# Mutating a minibinder against Trichinella prefoldin subunit 1

Target, Trichinella prefoldin subunit 1 (possibly one domain of it): MASKGADAELKRAVKNASKPLQRQINCALDYHHNKIRQIKLVRNELQNTAGHNKYIGIGRMFVLYSSAELEKHFVEENQHCEVRISELQSKTKEIEANIQKAEESQDNRFAVGFIQQTARILLKIGRIMLKNYVY

Starting minibinder, 85 residues: SNSRNTIILKVRAGDDLRELLRRVHARVERLAEEAKRQGKPLVILVILPGPATKEQKRILYDFYKQFPDHSYMVVSPPGTPGADD

The target site combines a helical surface, including Q38, V42, E45 and L46, with a strand running from N53 to G57 and a turn leading to F62. The binder's third strand, residues 72 to 76, pairs with that target strand through backbone hydrogen bonds. Its first two strands and nearby loops meet the helical surface, while its second helix lies by the turn.

Every effect on binding described here comes from a computed assessment of modelled structures, not from an experiment. Each design is built on the baseline, the best design so far, and compared with it.

## S76→Q

Q: Binder S76, on the third strand, pairs its backbone with target N53. What does a longer polar side chain do here?

A: The modelled interface deteriorates, and the binder has no reliable placement. Glutamine can make the same backbone bond, so its bulk may be the difficulty.

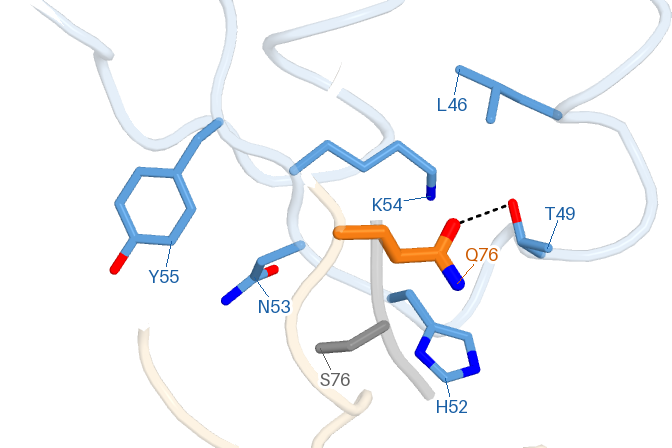
S76→Q near target H52, N53 and Y55, with the old side chain gray, the new one orange and target residues blue. The close-ups each come from a single predicted structure, whose polar contacts are dashed; the description keeps to bonds found in a majority of the models.

## P77→K

Q: Binder P77, in the loop after that strand, rests against target H52. How does a flexible, charged lysine compare?

A: The modelled interface holds about level, and the baseline stays. Lysine also touches H52, and binder L45 gains contact with target E45. The proline ring appears dispensable here.

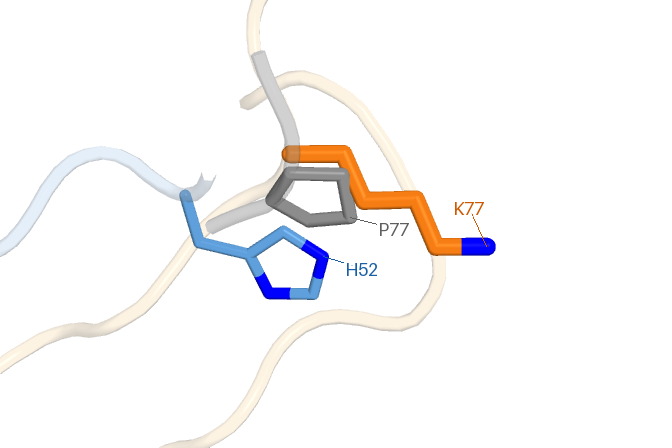
P77→K beside target H52.

## P77→R

Q: What if the same proline, next to target H52, becomes arginine?

A: This time the modelled interface deteriorates, leaving the pose uncertain. Since lysine is tolerated, positive charge alone is an unlikely cause; arginine's broader tip may fit less easily.

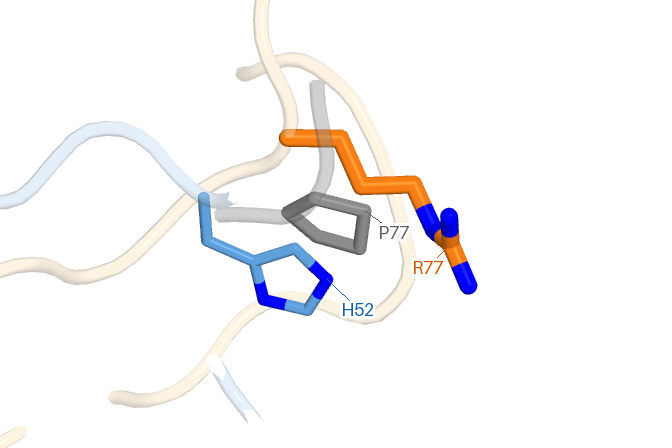
P77→R beside target H52.

## P77→V and P78→K

Q: Binder P77 touches target H52, and binder P78 lies against target G51 and H52. What follows when they become valine and lysine?

A: The modelled interface deteriorates, with no dependable pose to inspect. Removing both prolines may loosen the loop, but neither mutation can be blamed alone.

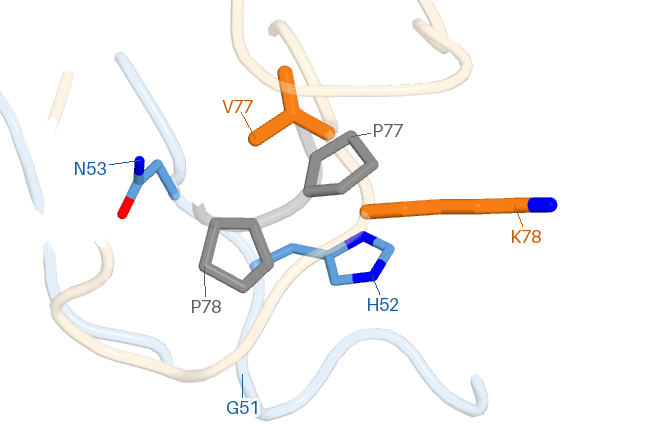
P77→V and P78→K, laid onto the baseline's pose, near target G51, H52 and N53.

## S3→D and I8→K

Q: Binder S3, in the opening loop, only grazes target L41, while I8 on the first strand sits against target E45. How do aspartate at 3 and lysine at 8 fare?

A: Together they make the modelled interface deteriorate. Lysine might be expected to pair with E45, but no trustworthy pose supports that idea, and the two effects cannot be separated.

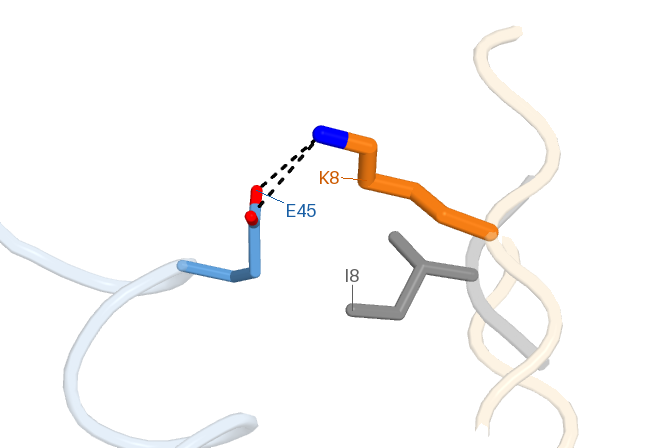
I8→K beside target E45.

## P78→Y

Q: Binder P78 meets the target loop at G51 and H52. What happens with tyrosine in its place?

A: The modelled interface deteriorates sharply, and the binder's position becomes unclear. A compact ring probably suits this loop better than a large aromatic one.

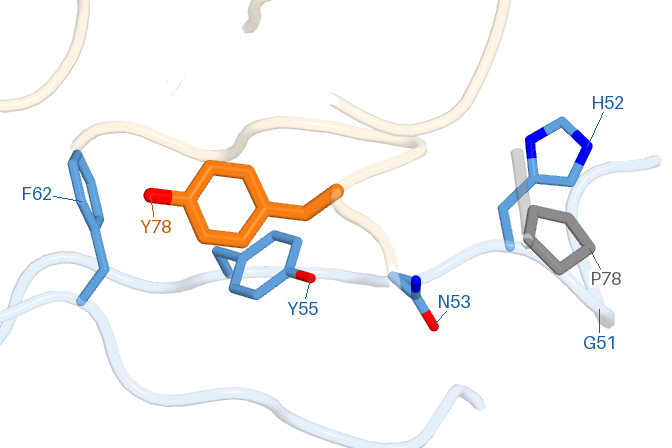
P78→Y, laid onto the baseline's pose, near target G51, H52, N53, Y55 and F62.

## I8→Y

Q: Binder I8 leans on target E45. What does tyrosine, with its ring and hydroxyl, change?

A: The result is a large deterioration of the modelled interface, without a settled pose. Isoleucine may fit against the nonpolar stem of E45 in a way the bulkier ring cannot.

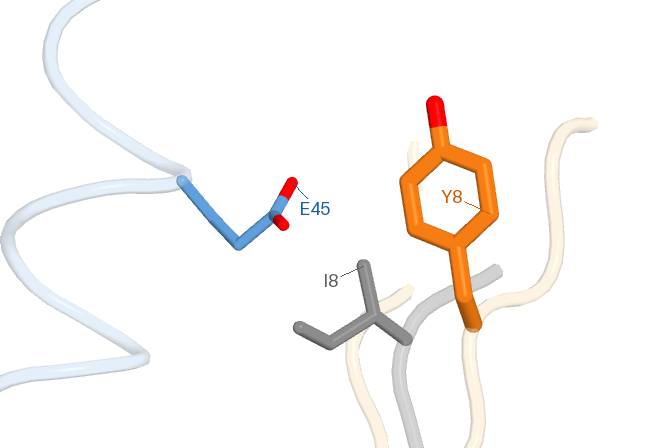
I8→Y beside target E45.

## R4→P

Q: Binder R4, in the opening loop, has no lasting contact with the target. Does swapping it for proline matter?

A: Yes, the modelled interface improves, and R4→P joins the baseline. Proline nestles against target R37, Q38 and L41. It may steady the loop, and removing a positive charge near R37 could also help.

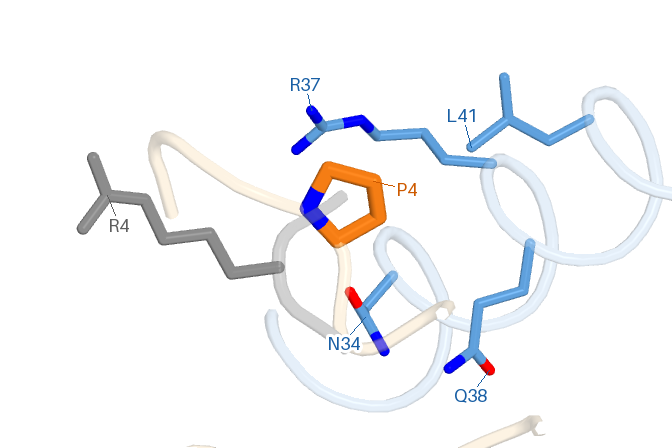
R4→P near target N34, R37, Q38 and L41.

## Y72→R and V74→D

Q: Binder Y72 and V74 pair their backbones with target G57 and Y55, respectively, and both touch target F62. What comes of making both charged?

A: The modelled interface deteriorates severely, and no convincing pose emerges. Charged groups probably make poor partners for the F62 ring, though each mutation's share is unknown.

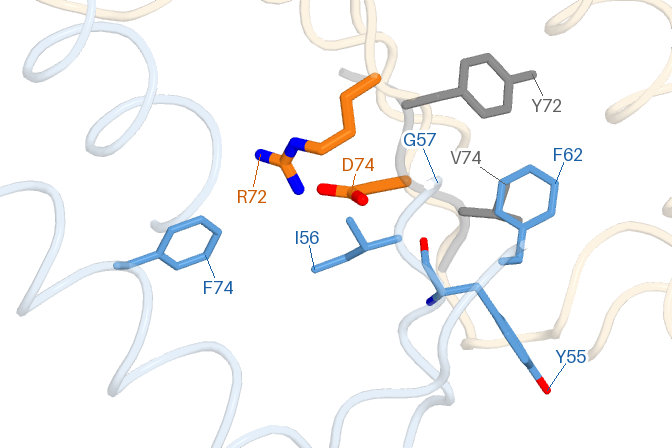
Y72→R and V74→D, laid onto the baseline's pose, near target Y55, I56, G57 and F62.

## I8→N

Q: Binder I8 offers target E45 a hydrocarbon surface. How does polar asparagine do instead?

A: A steep deterioration of the modelled interface follows, with the placement unresolved. Taken with the tyrosine result, this suggests a preference for a branched, aliphatic side chain on this strand.

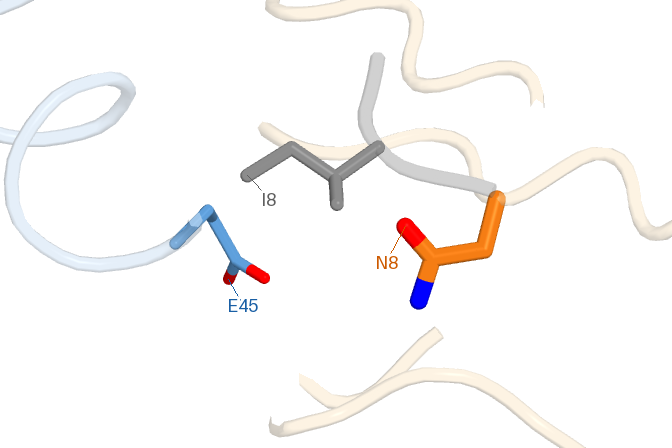
I8→N beside target E45.

## Y64→G and K65→Q

Q: On the binder's second helix, Y64 hydrogen-bonds to the backbone of target G59, while K65 makes no consistent contact. What happens when they become glycine and glutamine?

A: The modelled interface improves, and both mutations are carried forward. G64 has no regular target contact, but Q65 takes over the bond to G59, and binder Y61 gains contact with target F62. Removing the ring may let the helix settle differently, although neither mutation is tested alone.

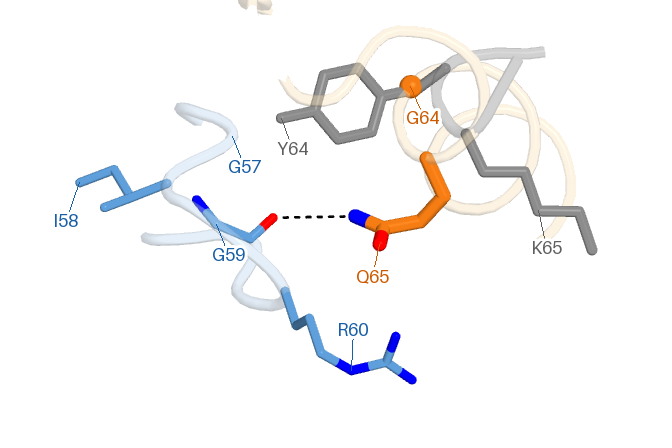
Y64→G and K65→Q near target G57, I58, G59 and R60.

## M73→Q

Q: Binder M73 reaches from the third strand to target V42, I56 and L70. What is the effect of glutamine, which is similar in length?

A: The modelled interface deteriorates greatly, and the pose is in doubt. Those target residues are all hydrophobic, so an amide among them would probably lack hydrogen-bond partners.

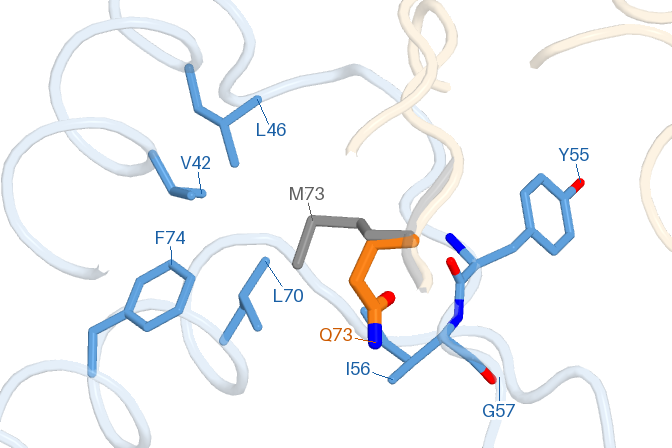
M73→Q, laid onto the baseline's pose, near target V42, I56, L70 and F74.

## P4→D and Y72→M

Q: In the current baseline, binder P4 touches target R37, while Y72 pairs with target G57 and lies against F62. How do aspartate at 4 and methionine at 72 compare?

A: The modelled interface is essentially unchanged, so neither is kept. D4 makes a backbone hydrogen bond to target Q38, and M72 preserves the tyrosine's contacts. Binder L45 gains contact with target E45, while binder V43 loses target Q38. A nonaromatic hydrophobic residue may suffice at 72, unless the two mutations offset each other.

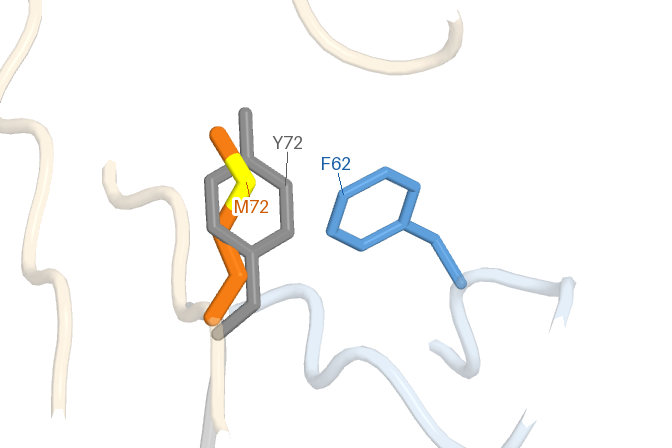
Y72→M beside target F62.

## M73→I and S76→G

Q: Binder M73 sits among target V42, I56 and L70, and binder S76 pairs with target N53. What do isoleucine and glycine do in these places?

A: They bring a major deterioration of the modelled interface, with no clear binding arrangement. Isoleucine may lack methionine's reach, or glycine may fray the strand's end; this design cannot distinguish the two.

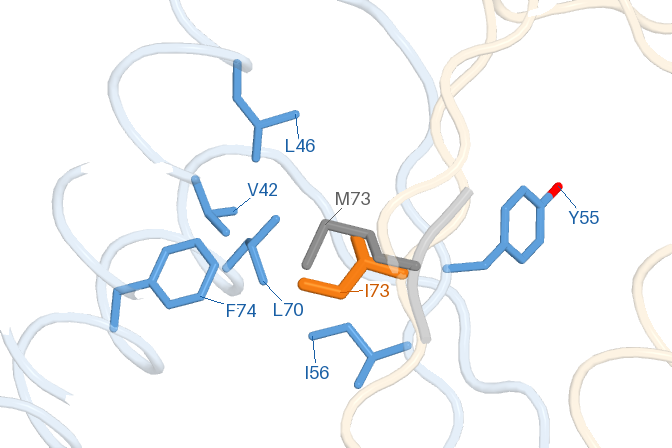
M73→I near target V42, I56, L70 and F74.

## S76→L

Q: Binder S76 shares a backbone hydrogen bond with target N53. How does hydrophobic leucine fare there?

A: The modelled interface deteriorates markedly, and the binder cannot be placed with confidence. Both glutamine and leucine do worse than serine, which suggests limited room whatever the polarity.

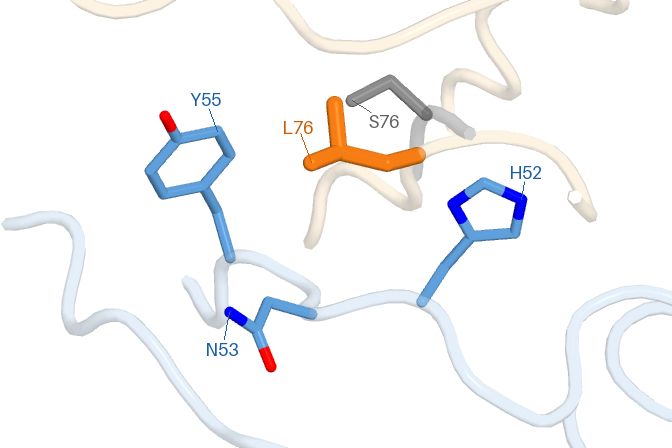
S76→L near target H52, N53 and Y55.

## P41→I

Q: Binder P41, in the loop before the second strand, touches target Y31 and makes a backbone hydrogen bond to target Q38. What does isoleucine change?

A: With isoleucine the modelled interface improves, and the mutation enters the baseline. I41 keeps the Q38 bond but loses Y31. Elsewhere, binder N5 gains a hydrogen bond to target N34, and binder L45 and I47 gain contact with target E45. The local contacts do not explain the gain; freeing the backbone may let neighbouring segments adjust.

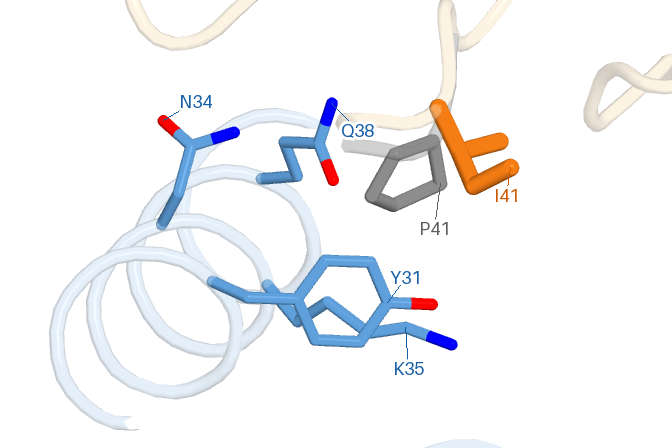
P41→I near target Y31, N34, K35 and Q38.

## The resulting design

The best design overall carries R4→P, P41→I, Y64→G and K65→Q. Its modelled interface is greatly improved over the start, and its pose is predicted with confidence.

Final sequence: SNSPNTIILKVRAGDDLRELLRRVHARVERLAEEAKRQGKILVILVILPGPATKEQKRILYDFGQQFPDHSYMVVSPPGTPGADD

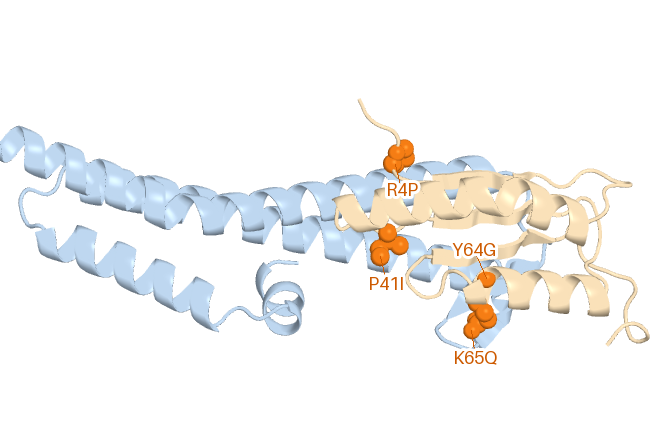
The whole final complex, with the target pale blue, the binder pale orange and the side chains that differ from the start as orange spheres.

## What this target wants from a binder

The predictions favor a binder strand whose backbone pairs with target G57, Y55 and N53 through positions 72, 74 and 76. Along it, they favor methionine at 73 for the target's hydrophobic patch, hydrophobic side chains at 72 and 74 beside target F62, and a small serine at 76. In the following loop, proline is preferred at 78, while 77 accepts proline or lysine.

Against the target helix, the favored binder has isoleucine at 8, with L45 and I47 also meeting target E45 and K10 forming a salt bridge to it. Proline at 4 and isoleucine at 41 suit the loops near target Q38. At the target's turn, binder G64 and Q65 are favored as a pair, with glutamine bonding to the backbone of target G59.

The predictions argue against tyrosine or asparagine at binder position 8, glutamine at 73, charges at 72 and 74 together, larger residues at 76, arginine at 77 and tyrosine at 78. Every predicted gain here comes from changing the surrounding loops or helix while leaving the paired strand intact.